Mutations in a nanobody modeled against a bacterial LAGLIDADG homing endonuclease domain-containing protein

Target sequence: MQGNKTLVNAPEDKVFWVHDGPKLRNLVDLRDLLQGLKESMFKFHVSEAKNDFANWINDVLGEAELAKKLRKIKSKRYTFKALNNYLVDHFGV

Starting nanobody: EVQLVESGGGLVEAGGSLRLSCVASGLTFSTHSMAWFRQVPGQEREFVSHISSSGGYTYYADSVKGRFTISRDNAKNAMYLQMNELKPDDTAVYYCAAIRPDVVYPSQIKENAFWGQGTQVTVSS

Computed backbone of the complex, before any changes:
């Protein structure tokens, strides 16, 4: 294991409710979701006006640097890449 | 005007079953996820079950898992809660909630949902 950080799990009352989808407890769940998430469901959460994933990452999981990076990205593919790189680099997963 | 009307509550003996219904109007039902909460006087509303907007994803509180089944029929603007193996501890007022699409975690629900007026479920021993 090469990561420096331990993954934070969201408390039960702050697990992320994907619109018409599963519940997410942590960043690994989000990475797994993004591989199979329909574009329409991704765009429900990420648009020019908002990024629900970034808000949750900042407010609940406490990863402000990652949240800032993701707010600049509107593509599901590039969101996955940024998240995966962050997880490998900071958590070893 | 958004209206949620619960029905199906009543008095039932322990071990019995009830089916609750919630019919919605004044909103686009298919874009809202739905939930059941319950409340005993003097306590906060307790989460019971949640169903995604398409019906493809459900979630249950541990206290009801395996006994309760949530479902929805988007063509009828209706949500249901099948309650089996009822226990006295299930006695409460049951509320349906239509959750606005911008809600992304449960602690946001109370202030960001439309609520029904509730239906009483009483389980006698």
């Amino acid at each position: 294991m090469q990561g420096n950080k331990t993954l934070v799990n969201a408390p039960e009352d702050k697990v992320f409710w994907v619109h018409d989808g599963p519940k997410l407890r942590n960043l690994v769940d989000l990475r797994d979701l993004l591989q199979g998430l329909k574009e329409s469901m991704f765009k429900f959460h990420v648009s020019e006006a908002k990024n629900d994933f970034a808000n949750w990452i900042n407010d609940v999981l406490g990863e402000a640097e990652l949240a800032k990076k993701l707010r600049k990205i509107k593509s599901k593919r590039y969101t996955f890449k940024a998240l995966n790189n962050y997880l490998v680099d900071h958590f070893g997963v | 005007e958004v209206q949620l009307v619960e029905s199906g509550g009543g008095l039932v003996e322990a071990g019995g079953s009830l089916r609750l219904s919630c019919v919605a109007s004044g909103l686009t039902f298919s874009t809202h996820s739905m939930a059941w909460f319950r409340q005993v006087p003097g306590q906060e509303r307790e989460f019971v079950s949640h169903i995604s907007s398409s019906g493809g994803y459900t979630y249950y509180a541990d206290s009801v898992k395996g006994r309760f089944t949530i479902s929805r029929d988007n063509a009828k603007n209706a949500m249901y809660l099948q309650m089996n193996e009822l226990k006295p501890d299930d006695t409460a007022v049951y509320y349906c909630a239509a959750i606005r699409p911008d809600v992304v975690y449960p602690s946001q629900i109370k202030e960001n949902a439309f609520w029904g007026q509730g239906t009483q479920v009483t389980v006698s021993s």

The site combines the target's strands (F16, W17, G21, P22, K23), loops (E12 to V15, H19, D20) and helices (F44, H45, D52, W56, V60). The starting nanobody meets W17 and the stretch from D20 to K23 with CDR2, while CDR3 covers D13 to W17 and reaches the helices. Residues are numbered sequentially along each chain, without an antibody numbering scheme. All structures and binding outcomes here are computed, not measured. Each variant is one nanobody mutation made on the baseline, the best design up to that point.

H50F, in CDR2, gives a much better predicted binder and becomes the baseline. The histidine lies against target W17 and hydrogen-bonds to target K23, and phenylalanine keeps only the W17 contact. Nanobody Y59 also comes onto W17, while nanobody I99 leaves it and P106 leaves target V15. A nonpolar ring beside the tryptophan probably outweighs the lost hydrogen bond.

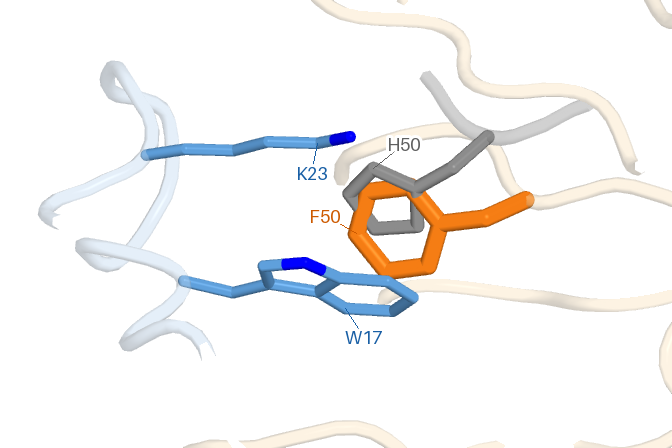
H50F beside target W17 and K23, with the old side chain in gray, the new one in orange and target residues in blue. These views use one predicted model apiece and draw its polar contacts as dashes; the discussion ignores those that don't recur across predictions.

F50Q is expected to be a much weaker binder. Glutamine still touches target W17, but its flexible, polar amide is likely a poor substitute for a flat hydrophobic face.

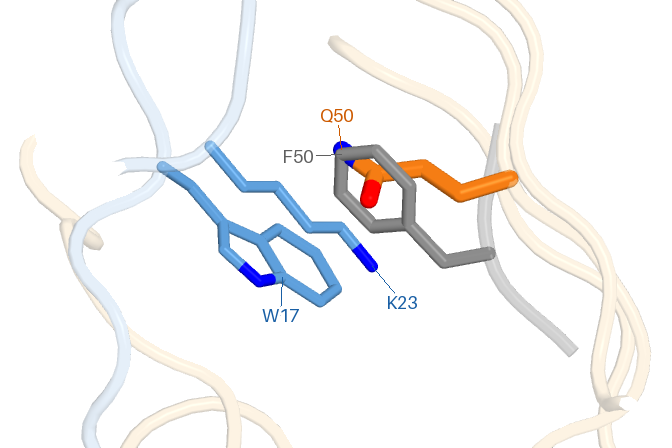
F50Q with target W17 and K23.

Y57K, also in CDR2, yields a much poorer predicted binder. Tyrosine rests across target D20, G21 and P22. Lysine misses P22, and nanobody S54 loses its backbone hydrogen bond to D20. A positive charge near the aspartate apparently cannot replace a ring against the proline.

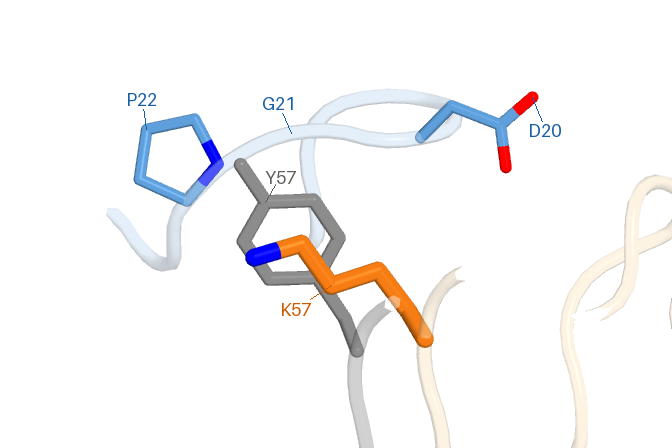
Y57K with target D20, G21 and P22.

With P106F, in CDR3, the nanobody is expected to be a far weaker binder. Proline contacts target D13, K14 and W17, whereas phenylalanine reaches only W17. The compact proline may both fit this spot and hold the loop in shape.

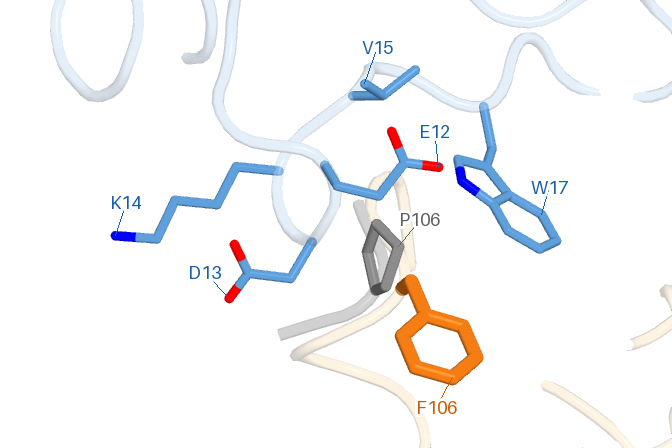
P106F with target E12, D13, K14, V15 and W17.

Y57N is a much poorer predicted binder, and the model cannot place it reliably on the target. Asparagine is presumably too short and polar to cover target D20 to P22 as tyrosine does.

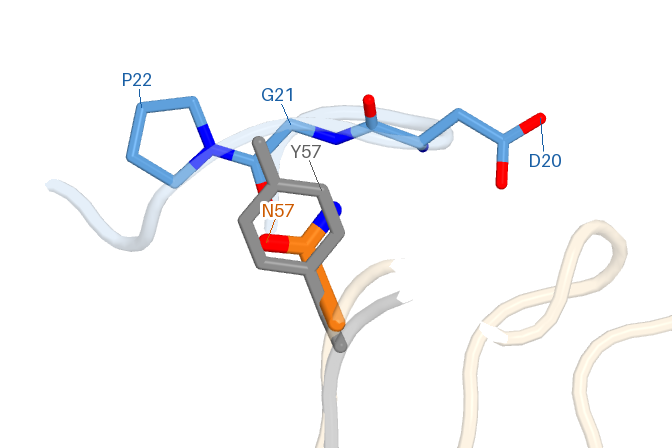
Y57N with target D20, G21 and P22.

S52V, in CDR2, is expected to be a much weaker binder and has no dependable modeled complex. The serine hydrogen-bonds to target D20, which a valine side chain cannot do.

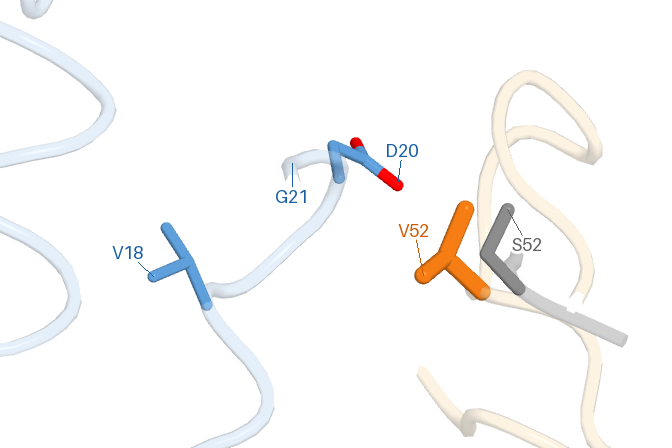
S52V with target V18, D20 and G21.

S52T also makes a far poorer predicted binder, with an uncertain placement. Threonine retains a hydroxyl that could serve target D20, so that group alone seems insufficient. The added methyl may crowd the site or turn the hydroxyl away.

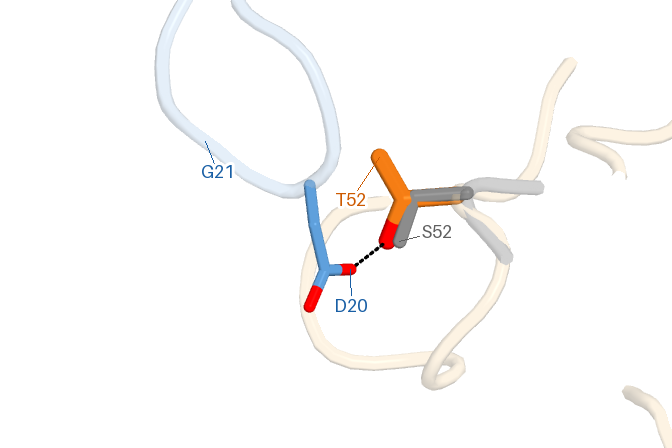
S52T with target D20 and G21.

S53T, next door in CDR2, is expected to be a stronger binder and joins F50 in the baseline. Serine only grazes target H19 and D20, whereas threonine settles against H19. Here the extra methyl plausibly fills spare room beside the histidine ring.

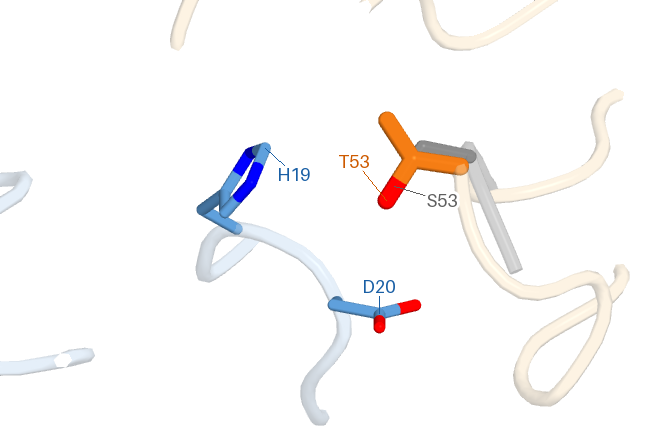
S53T with target H19 and D20.

S52R produces a much poorer predicted binder with no trustworthy pose. Arginine could in principle pair with target D20, but it is probably too large for the space where serine both touches and hydrogen-bonds to that residue.

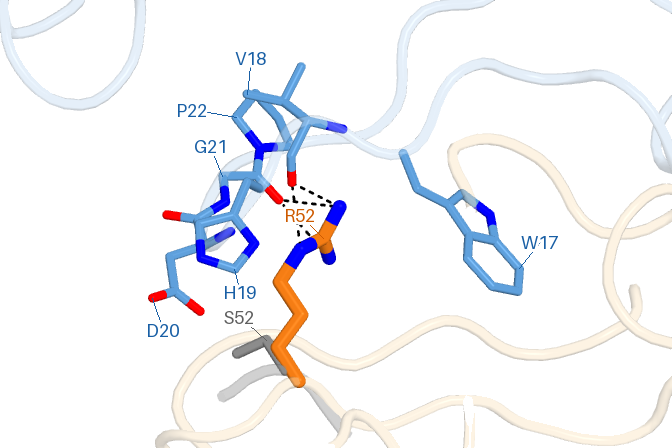
S52R with target W17, V18, H19, D20, G21 and P22.

For F50I, the prediction is a much weaker binder. Isoleucine stays in contact with target W17, so the contacts alone do not explain the drop. Hydrophobicity seems not to be enough, and a branched chain may match the indole less well than a flat ring.

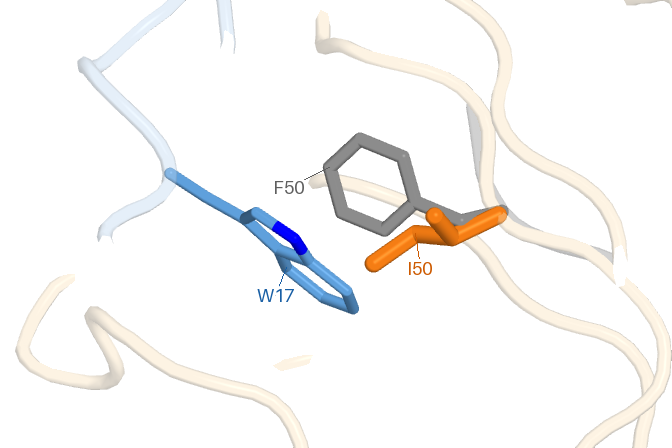
F50I with target W17.

S52G is a far poorer predicted binder whose position on the target is unresolved. Glycine cannot crowd anything, but it removes the hydroxyl that bonds to target D20 and may loosen the loop. Small size alone does not appear to suffice.

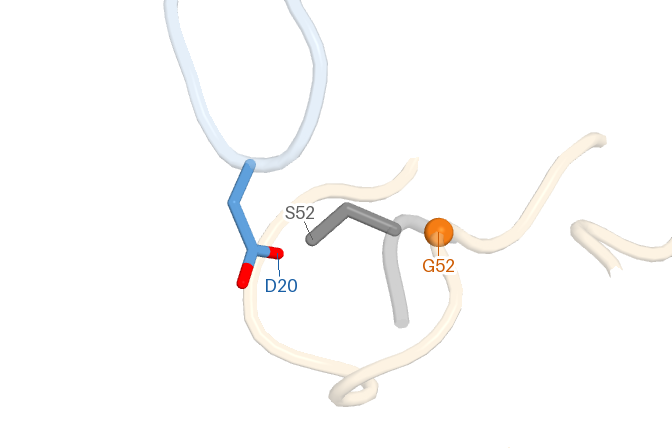
S52G with target D20.

V104A, in CDR3, is expected to be a much weaker binder and cannot be placed with confidence. Valine sits against target F16 and D52 while its backbone hydrogen-bonds to that of target W17. Alanine could still make the backbone bond, which suggests that the valine side chain is needed to seat this segment.

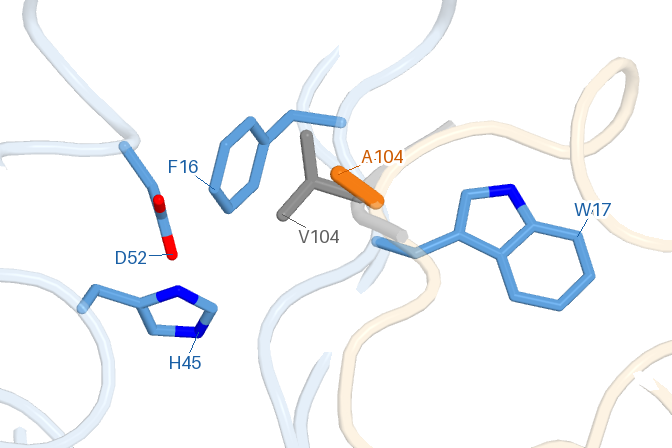
V104A with target F16, W17, H45 and D52.

F50H restores the starting residue, now alongside T53, and is a much poorer predicted binder. Histidine still meets target W17, and nanobody I99 and P106 regain target W17 and K14, respectively. However, nanobody Y59 leaves W17, and S107 loses a hydrogen bond to the target D13 backbone. The result again suggests that W17 prefers the less polar ring.

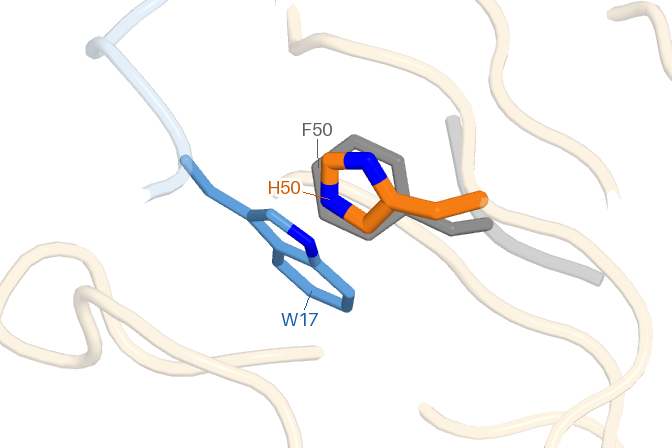
F50H with target W17.

Y105F, in CDR3, is expected to be a far weaker binder and lacks a reliable pose. Tyrosine lies against target K14, W56 and V60, and phenylalanine differs only by the missing hydroxyl. No hydrogen bond is seen for that group, so the contacts leave this large effect unexplained.

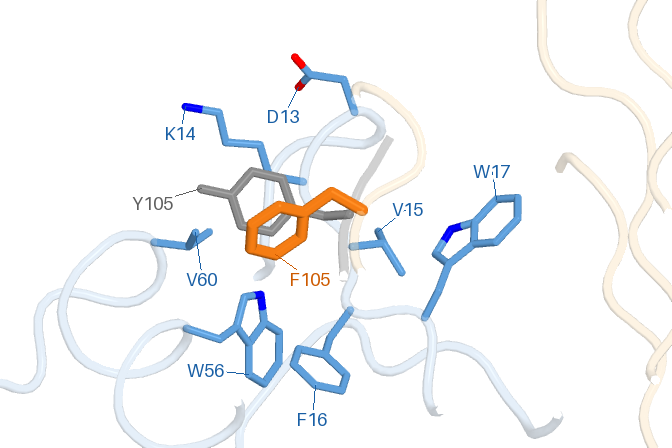
Y105F with target D13, K14, V15, F16, W17, W56 and V60.

Y57Q gives a much poorer predicted binder, and its docking is uncertain. Glutamine is longer than asparagine but, like it and lysine, has no ring. This supports the idea that target D20 to P22 suits a broad aromatic cover.

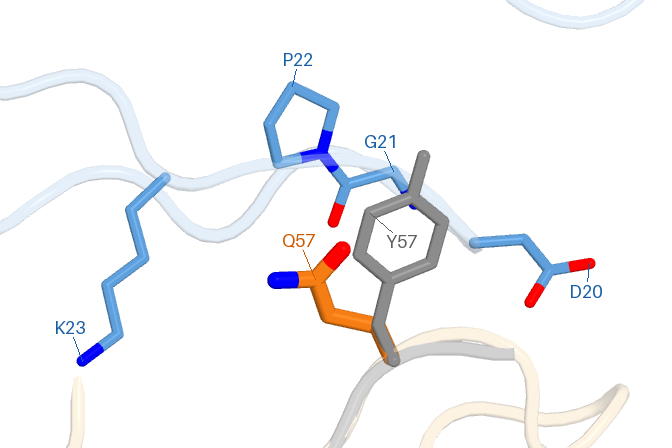
Y57Q laid onto the baseline's pose, with target D20, G21, P22 and K23.

With F50W, a much weaker binder is expected, and no convincing complex emerges. Tryptophan is aromatic, but its double ring may not fit where phenylalanine meets target W17. The position seems to select for size as well as flatness and low polarity.

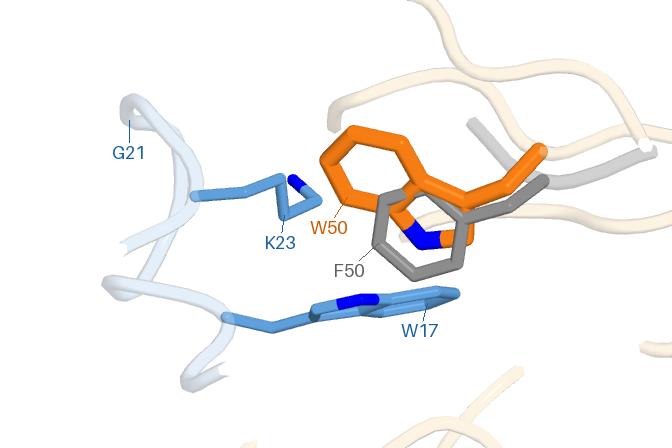
F50W with target W17, G21 and K23.

S52N is a much poorer predicted binder, again without a settled pose. Asparagine can donate a hydrogen bond, but its larger amide probably cannot reproduce serine's close approach to target D20.

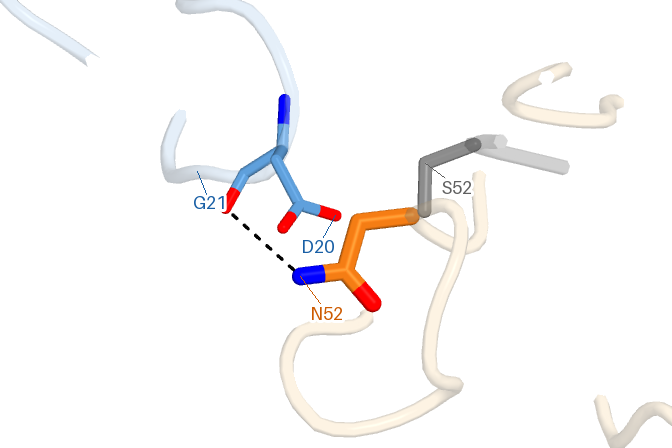
S52N with target D20 and G21.

I109T, in CDR3, is expected to be a far weaker binder. Isoleucine presses against target W17, which the smaller, polar threonine hardly reaches. Elsewhere on the nanobody, Y59 gains a hydrogen bond to the target K23 backbone, V103 touches W17 and P106 touches target K14. These gains apparently do not repay the lost hydrophobic contact.

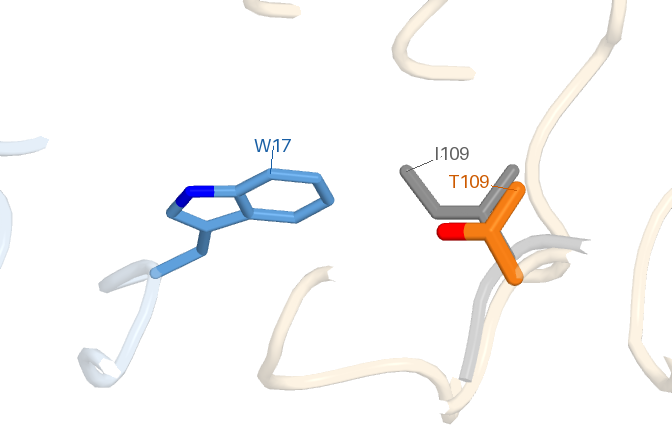
I109T with target W17.

V104S results in a much poorer predicted binder that the model cannot position securely. Like alanine, serine lacks the branched nonpolar bulk that valine sets against target F16. Its hydroxyl, though potentially a partner for target D52, does not seem to compensate.

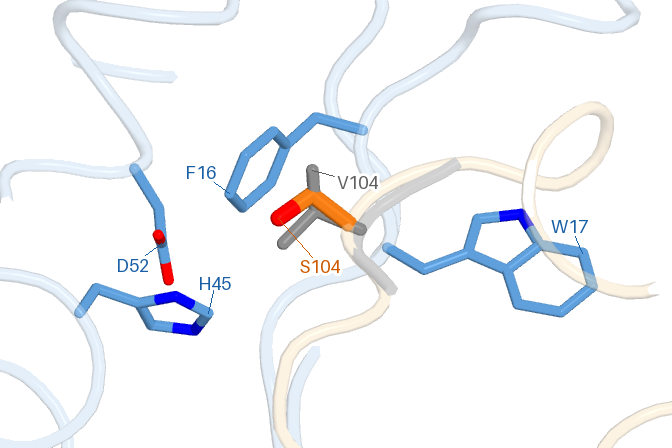
V104S with target F16, W17, H45 and D52.

The best design overall carries H50F and S53T. It has a confidently modeled interface and is expected to be a much stronger binder than the starting nanobody.

Final nanobody: EVQLVESGGGLVEAGGSLRLSCVASGLTFSTHSMAWFRQVPGQEREFVSFISTSGGYTYYADSVKGRFTISRDNAKNAMYLQMNELKPDDTAVYYCAAIRPDVVYPSQIKENAFWGQGTQVTVSS

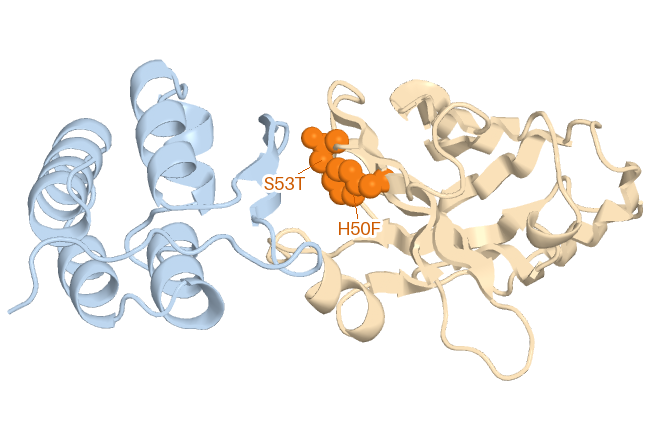
The whole final complex, with the target in pale blue, the nanobody in pale orange and the side chains that differ from the start as orange spheres.

The predictions favor a binder that surrounds target W17 with well-fitted, largely nonpolar side chains. In the final model these are nanobody F50, Y59, P106, I109 and framework F47. Position 50 does best with phenylalanine, ahead of polar, branched or larger residues. Position 109 favors isoleucine over threonine, and position 106 favors proline over a bulky ring.

Around target D20, the predictions favor small hydroxyl-bearing residues on the nanobody. S52 and S54 supply the hydrogen bonds, and none of the replacements tried at 52 is tolerated, even threonine. Threonine is instead preferred at 53, against target H19, and tyrosine at 57, across target G21 and P22. In CDR3, V104 supplies nonpolar bulk at target F16, Y105 covers target K14, W56 and V60, and the backbones of V104 and S107 pair with target W17 and D13. The changes to avoid, by these predictions, are shrinking position 104, removing the ring at 57 or the hydroxyl at 105, and trading close packing for a polar or charged group merely because a partner lies nearby.